Nanobody mutations against a Bacillales YCII-related domain protein

The surface covered by this nanobody was mostly helical, with a loop and a short stretch of strand alongside. The target, a YCII-related domain-containing protein from Bacillales, offered a glutamate-rich helix, a cluster of glutamines and a patch of alanines and phenylalanines. The structures and every statement about binding here come from computation, not from experiments.

Target sequence: MNYIVALMKTVDKAKDNEILEEHIEYLNRQIEKGNILAKGPFTDHSGGFIIFGVKTMEEAQQIAGQDPAALNKTREFTFKEWKCSIEIDTKGIMHD

Starting nanobody: QVQLQESGGGLVQPGGSLRLSCAASGFTFDDYAMSWVRQAPGEGREWVSAISSSGSYAYYADSVKGRFTIARDNVKNTLYLLMDSLKSDDTAVYYCARPFLLSTPSDSYDIWGQGTQVTVSS

Here is the predicted structure of the unmutated complex.
Amino acid sequence: MNYIVALMKTVDKAKDNEILEEHIEYLNRQIEKGNILAKGPFTDHSGGFIIFGVKTMEEAQQIAGQDPAALNKTREFTFKEWKCSIEIDTKGIMHD
Amino acid sequence: QVQLQESGGGLVQPGGSLRLSCAASGFTFDDYAMSWVRQAPGEGREWVSAISSSGSYAYYADSVKGRFTIARDNVKNTLYLLMDSLKSDDTAVYYCARPFLLSTPSDSYDIWGQGTQVTVSS
């Protein structure tokens, strides 16, 4: 199953902290809509990872472009199309 | 057919105010966040402000925070920048731009207006 994914690299930690709650709220809202399947920070605090639910690179780039982290230039996004060995099946339920 | 057109620039004295407008056409305006970006003579482009697609969140560069207000009217498909307490450092061409992340590096805009000149003269 092909998915669009993004690697986020935090490039302005001070500004990123200021908008972190809005960034998380935005991503959680996209999960509720099914536009994002999964997201989370890396344990080394370098950034995070997103698995998109939308089918095209253009849709994923639009969704990421509305993220407070993109708007404030606090993170750089790298997009890839990923051949996943399984079909990812989520309930669309947001977790803590 | 996708277009952004700025207006409202002009000459103003220090401490003065201006309101910039940006008319959007050819796309679903309320699906997109919008940004203001400025370019002073001989300098690179500087991000000024951004507003979320719904208008619920607004963000500002430190250099303009507290003096500028970004707003949008999603019925009229119009972006605004209300500029107060203008300084000579604010002299620039002001562009509205539509955020859209391209590949790395990720800070690109896919649509730009023609720009409107703001001149703050002492």
């Amino acid at each position: 199953m092909n998915y669009i994914v993004a690697l986020m690299k935090t490039v302005d930690k001070a500004k990123d902290n200021e908008i972190l709650e809005e960034h998380i709220e935005y991503l959680n809202r996209q999960i509720e809509k099914g536009n994002i399947l999964a997201k989370g920070p890396f344990t080394d605090h370098s950034g995070g990872f997103i698995i998109f639910g939308v089918k095209t690179m253009e849709e994923a780039q639009q969704i990421a472009g509305q993220d407070p982290a993109a708007l404030n230039k606090t993170r750089e996004f790298t997009f890839k199309e990923w051949k996943c060995s399984i079909e990812i099946d989520t309930k669309g339920i947001m977790h803590d | 057919q996708v277009q952004l057109q700025e207006s409202g620039g002009g000459l103003v004295q220090p401490g003065g105010s201006l309101r910039l407008s940006c008319a959007a056409s050819g796309f679903t305006f309320d699906d997109y966040a919008m940004s203001w970006v400025r370019q002073a003579p001989g300098e690179g482009r500087e991000w000024v402000s951004a507003i979320s697609s719904s208008g619920s969140y607004a963000y500002y560069a430190d250099s303009v925070k507290g003096r500028f207000t970004i707003a949008r009217d999603n019925v009229k498909n119009t972006l605004y920048l209300l500029m107060d307490s203008l300084k000579s450092d604010d002299t620039a061409v002001y562009y509205c731009a539509r955020p859209f992340l391209l590949s790395t590096p990720s800070d690109s805009y896919d649509i730009w207006g023609q720009g409107t000149q703001v001149t703050v003269s002492s």

Numbering runs sequentially along each chain, without an antibody scheme. All mutations were in the nanobody. Each design was built on and compared with the current lead, initially the starting sequence.

1. A50M and L101D changed an alanine resting on target L71 and a CDR3 leucine nestled among target A64, G65, A70, F77 and F79. The design ranked far worse, and no reliable complex emerged. Burying a carboxylate in that nonpolar patch was probably costly, though the larger methionine may have contributed.

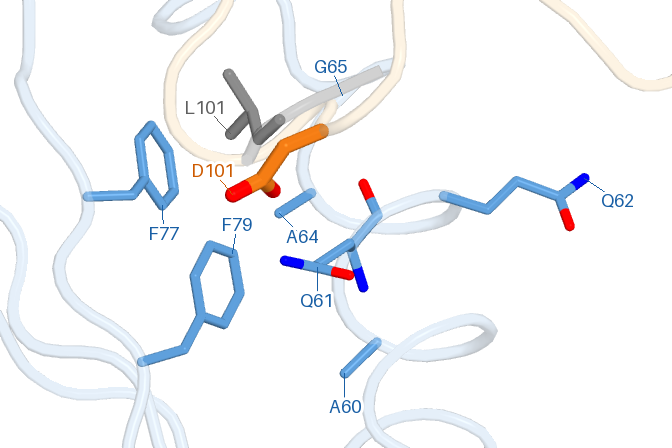
L101D overlaid on the earlier pose near target A64, F77 and F79, with the old side chain gray, the new one orange and target residues blue. Here and below, any dashes link polar atoms that lie close in one sampled model; only those that persist from model to model count as bonds in the text.

2. Y59L came with T104F. In CDR2, Y59 touched target I19, E22, P68, L71 and N72 and hydrogen-bonded to E22, while T104 had no consistent partner. The pair was computed to be highly unfavorable, leaving the binding mode uncertain. Leucine lacks tyrosine's broad ring and hydroxyl, which could account for the loss.

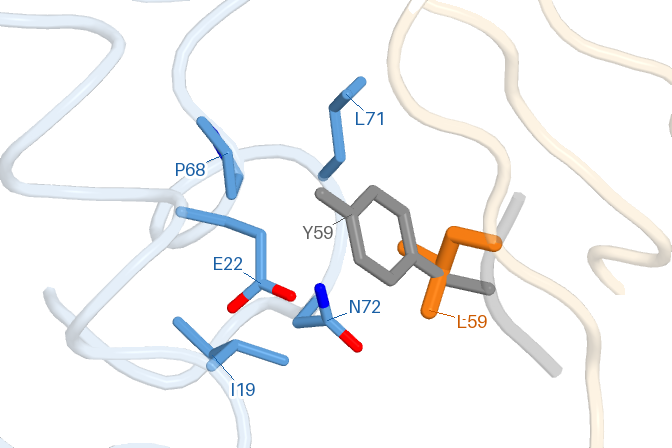
Y59L beside target I19, E22, P68, L71 and N72.

3. F100R and T104S replaced a CDR3 ring lying against target E58, Q61 and Q62, and the unengaged threonine. Binding was predicted to weaken sharply, and the nanobody could not be placed reliably. Despite the nearby glutamate, this spot may prefer a flat hydrophobic group to a flexible, charged one.

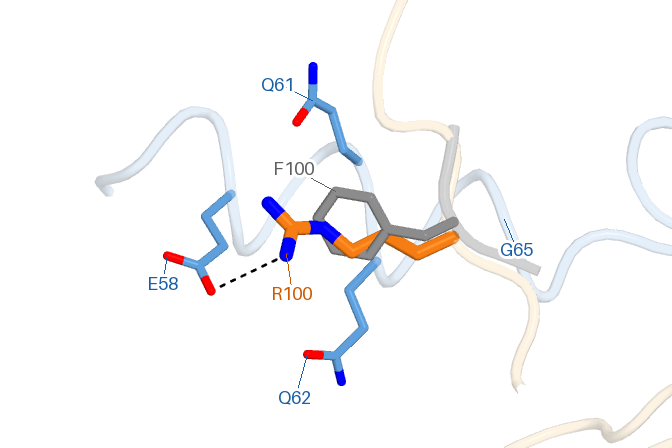
F100R with target E58, Q61, Q62 and G65.

4. D31H, Y32N and Y59T altered CDR1 residues touching target Q62, plus the tyrosine spanning target E22 and L71. The modelled interface deteriorated badly. H31 lost steady contact, N32 only grazed the target, and T59 engaged just target N72. Hydrogen bonds from binder Y57 and L101 also disappeared. Threonine was probably too short to bridge the helices, although the CDR1 mutations may share the blame.

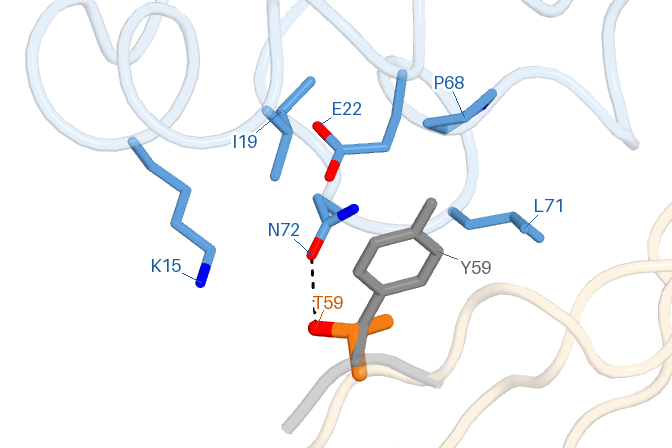
Y59T among target K15, I19, E22, P68, L71 and N72.

5. L101W, S103N and D107Y changed the leucine in the nonpolar patch, a serine brushing target Q61 and an aspartate with no regular contact. This design ranked much worse. W101 stayed on the patch and hydrogen-bonded to the target F77 backbone, while Y107 reached target A70, L71 and K73. However, binder W47 and Y109 both lost target K73, suggesting that the added bulk displaced useful interactions.

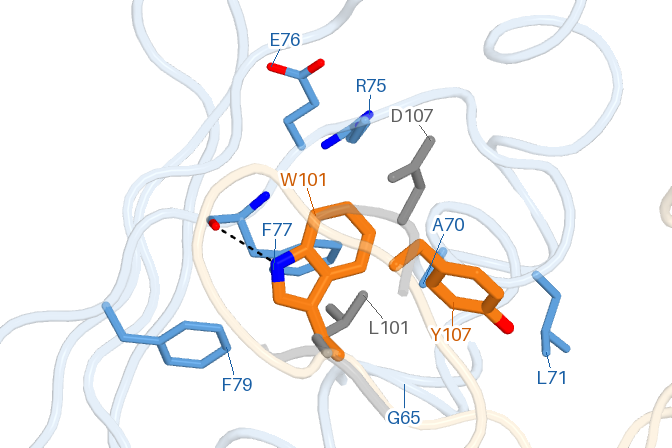
L101W and D107Y near target A70, L71, E76, F77 and F79.

6. A33N, F100S and S106Y were combined. A33 sat against target Q66 and L71, F100 covered target E58, Q61 and Q62, and S106 had no stable partner. Predicted binding diminished greatly, with no dependable pose. Crowding at position 33 and loss of the ring at 100 are both plausible causes.

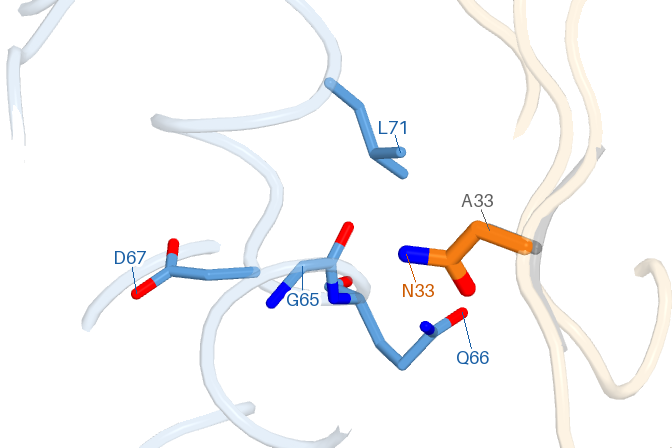
A33N superimposed on the earlier pose, with target G65, Q66, D67 and L71.

7. A50W and Y59N replaced CDR2 residues that both leaned on target L71. The combination was computed to be strongly unfavorable and gave no trustworthy arrangement. Tryptophan may not have fitted the alanine's space, and asparagine probably could not cover the tyrosine's footprint.

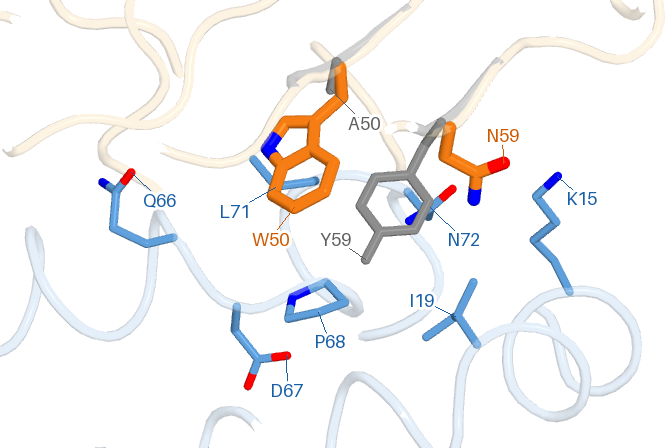
Y59N and A50W laid over the earlier pose, near target I19, P68, L71 and N72.

8. Y57W, L101Q and L102G changed a tyrosine touching target E22 and hydrogen-bonding to E25, the leucine in the nonpolar patch, and a leucine grazing target Q61. The design ranked better and became the current lead, carrying all three mutations forward. W57 gave up the hydrogen bond but spread over target E22, E25, Y26 and P68. Q101 kept the patch and added a backbone-to-backbone hydrogen bond with target Q61, while binder D62 formed a salt bridge with target K15. The wider ring plausibly helped, as might glycine's flexibility, but neither was tested alone.

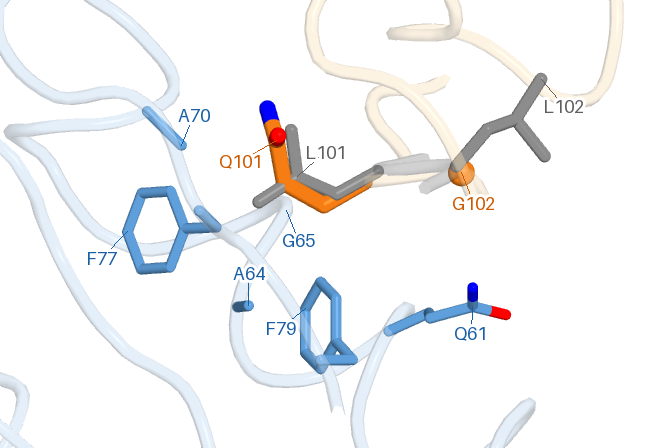
L101Q and L102G beside target Q61, A64, G65, A70, F77 and F79.

9. W57Y and P105L replaced the tryptophan covering target E22, E25, Y26 and P68, and a proline skimming target E76. Binding was predicted to weaken. Y57 recovered its hydrogen bond to target E25 but lost Y26 and P68, and L105 remained peripheral. Broad aromatic coverage seemed to be worth more here than that bond.

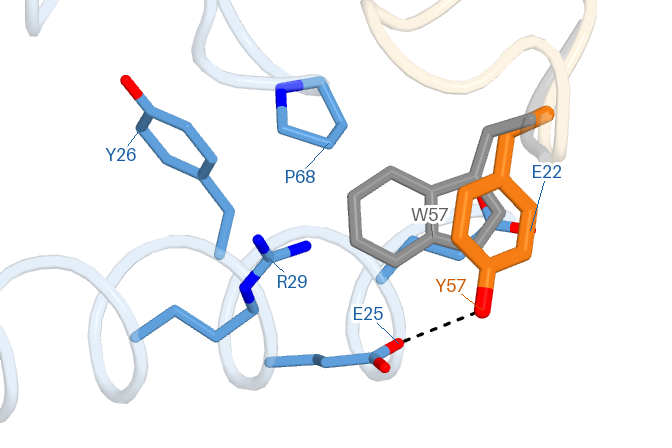
W57Y facing target E22, E25, Y26, R29 and P68.

10. S56I and S106D changed serines in CDR2 and CDR3, neither of which consistently met the target. The result ranked far below the current lead, without a credible bound structure. The contacts do not explain this, though altered loop conformations are a possibility.

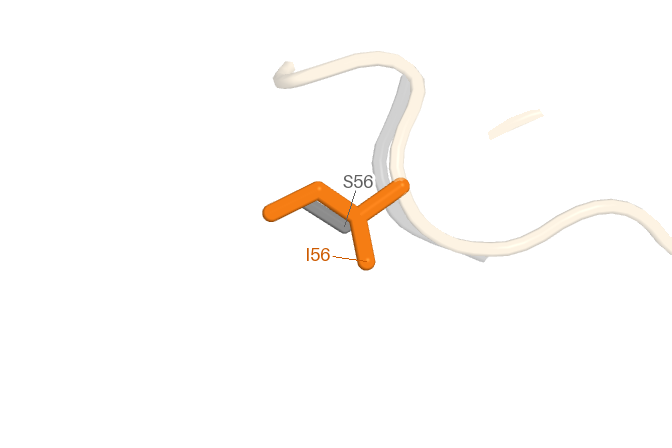
S56I overlaid on the earlier pose, with no target residue close enough to draw.

11. W57Y and Y59H altered the CDR2 aromatics that shared target E22 and P68. The modelled interface deteriorated severely. H59 hydrogen-bonded to target E22 and N72, and Y57 to target E25, but their packing against target I19, Y26, P68 and L71 was gone, as was the salt bridge to target K15. Polar bonds apparently could not replace the buried nonpolar surface.

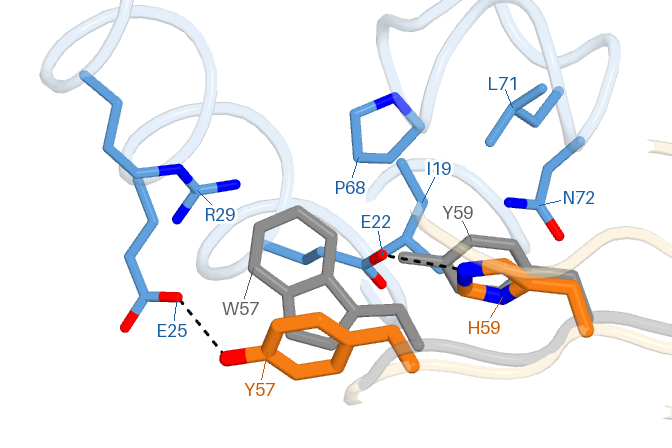
Y59H and W57Y with target I19, E22, E25, P68, L71 and N72.

12. F100L and Q101L changed the ring on target Q61 and Q62 and the glutamine in the nonpolar patch. Together they were predicted to diminish binding greatly. Both leucines kept the same packing partners, although position 101 lost a hydrogen bond to target Q61 and binder A33 no longer pressed against target Q66. Leucine may cover the glutamines less well than a flat ring, but these modest shifts hardly explain so large a drop.

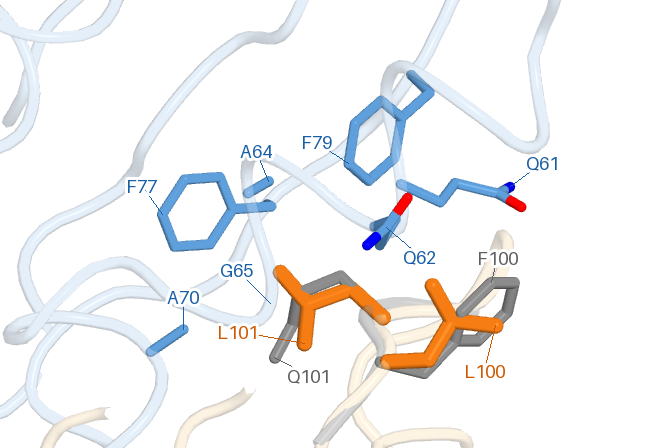
Q101L and F100L near target Q61, Q62, A64, A70, F77 and F79.

13. Y32Q and W57M replaced a tyrosine lightly touching target Q62 and Q66, and the tryptophan across the glutamate-rich helix. This pairing was computed to be very unfavorable. M57 held only target E22, Q32 stayed marginal, and binder A33 lost its packing with target Q66. The smaller footprint again suggested a need for a broad ring at 57.

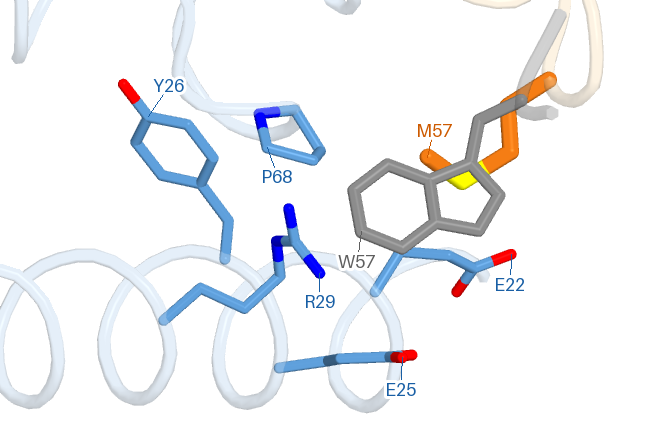
W57M opposite target E22, E25, Y26, R29 and P68.

14. D31L and A33P changed an aspartate brushing target Q66 and an alanine whose backbone hydrogen-bonded to it. The design ranked far worse. L31 made little contact, while P33 still sat against target Q66 and L71 but lost the hydrogen bond. Proline has no backbone NH to donate and restricts loop shape, either of which could have mattered.

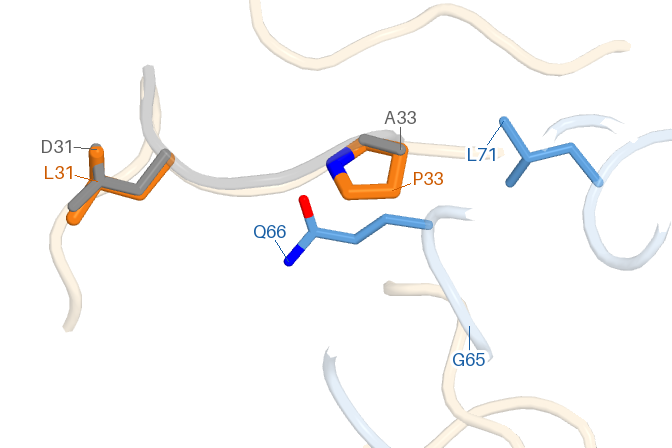
A33P and D31L beside target G65, Q66 and L71.

15. Q101L and S108I changed the glutamine in the nonpolar patch and a serine just reaching target K73. They were predicted to boost binding, and both passed into the current lead. L101 retained the patch, and I108 lay against target K73, plausibly along its hydrocarbon stem. Binder D31 and Y32 regained target Q62, and the binder P99 backbone bonded to target Q66, although losses included the salt bridge to target K15 and binder Y109's hydrogen bond to target K73. Q101L also appeared in design 12, so the accompanying mutations probably made the difference.

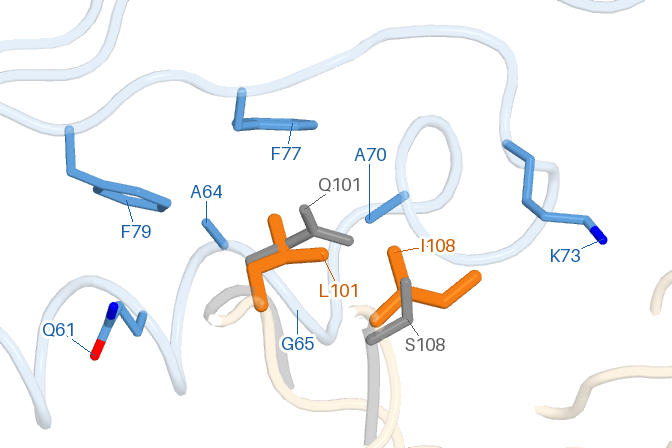
Q101L and S108I with target Q61, A64, A70, K73, F77 and F79.

16. S53G, S54D and W57Y changed two serines without steady partners and the tryptophan, which by then also reached target R29. Binding was predicted to weaken substantially. The G53 backbone bonded to target Q66, D54 made only glancing contact, and Y57 bonded to target E25 but lost R29. Binder A33 and P99 lost their hydrogen bonds to target Q66, so rearrangement there may have compounded the effect of the smaller ring.

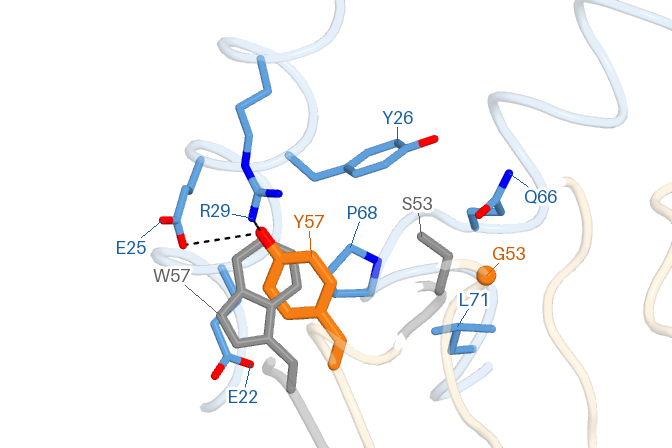
W57Y and S53G near target E22, E25, Y26, R29, Q66 and P68.

Design 15 was the best overall. It differed from the start by Y57W, L102G and S108I, ranked far better than that sequence, and had a confidently predicted interface.

Final nanobody: QVQLQESGGGLVQPGGSLRLSCAASGFTFDDYAMSWVRQAPGEGREWVSAISSSGSWAYYADSVKGRFTIARDNVKNTLYLLMDSLKSDDTAVYYCARPFLGSTPSDIYDIWGQGTQVTVSS

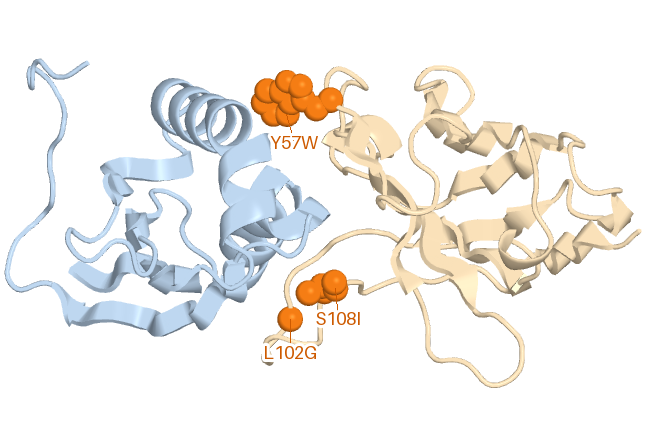
The final complex, with the target pale blue, the nanobody pale orange and side chains that differ from the start as orange spheres.

Against this target, the predictions favored large CDR2 aromatics: tryptophan at 57 across target E22, E25, Y26, R29 and P68, and tyrosine at 59 linking target I19 and E22 to P68, L71 and N72. In CDR3, they favored phenylalanine at 100 against target Q61 and Q62, and a medium-sized, uncharged residue at 101, either leucine or glutamine, beside target F77 and F79. Glycine at 102 and a hydrophobic isoleucine at 108 accompanied the computed gains. In CDR1, alanine at 33 sat close enough for its backbone to bond to target Q66.

The predictions disfavored shrinking the aromatics at 57, 59 and 100, placing aspartate or tryptophan at 101, enlarging A50, or putting asparagine or proline at 33. Even mutating loop serines outside the contact surface carried risk. Because every design combined mutations, these preferences remain inferences, but broad, well-fitted packing generally ranked above extra side-chain hydrogen bonds.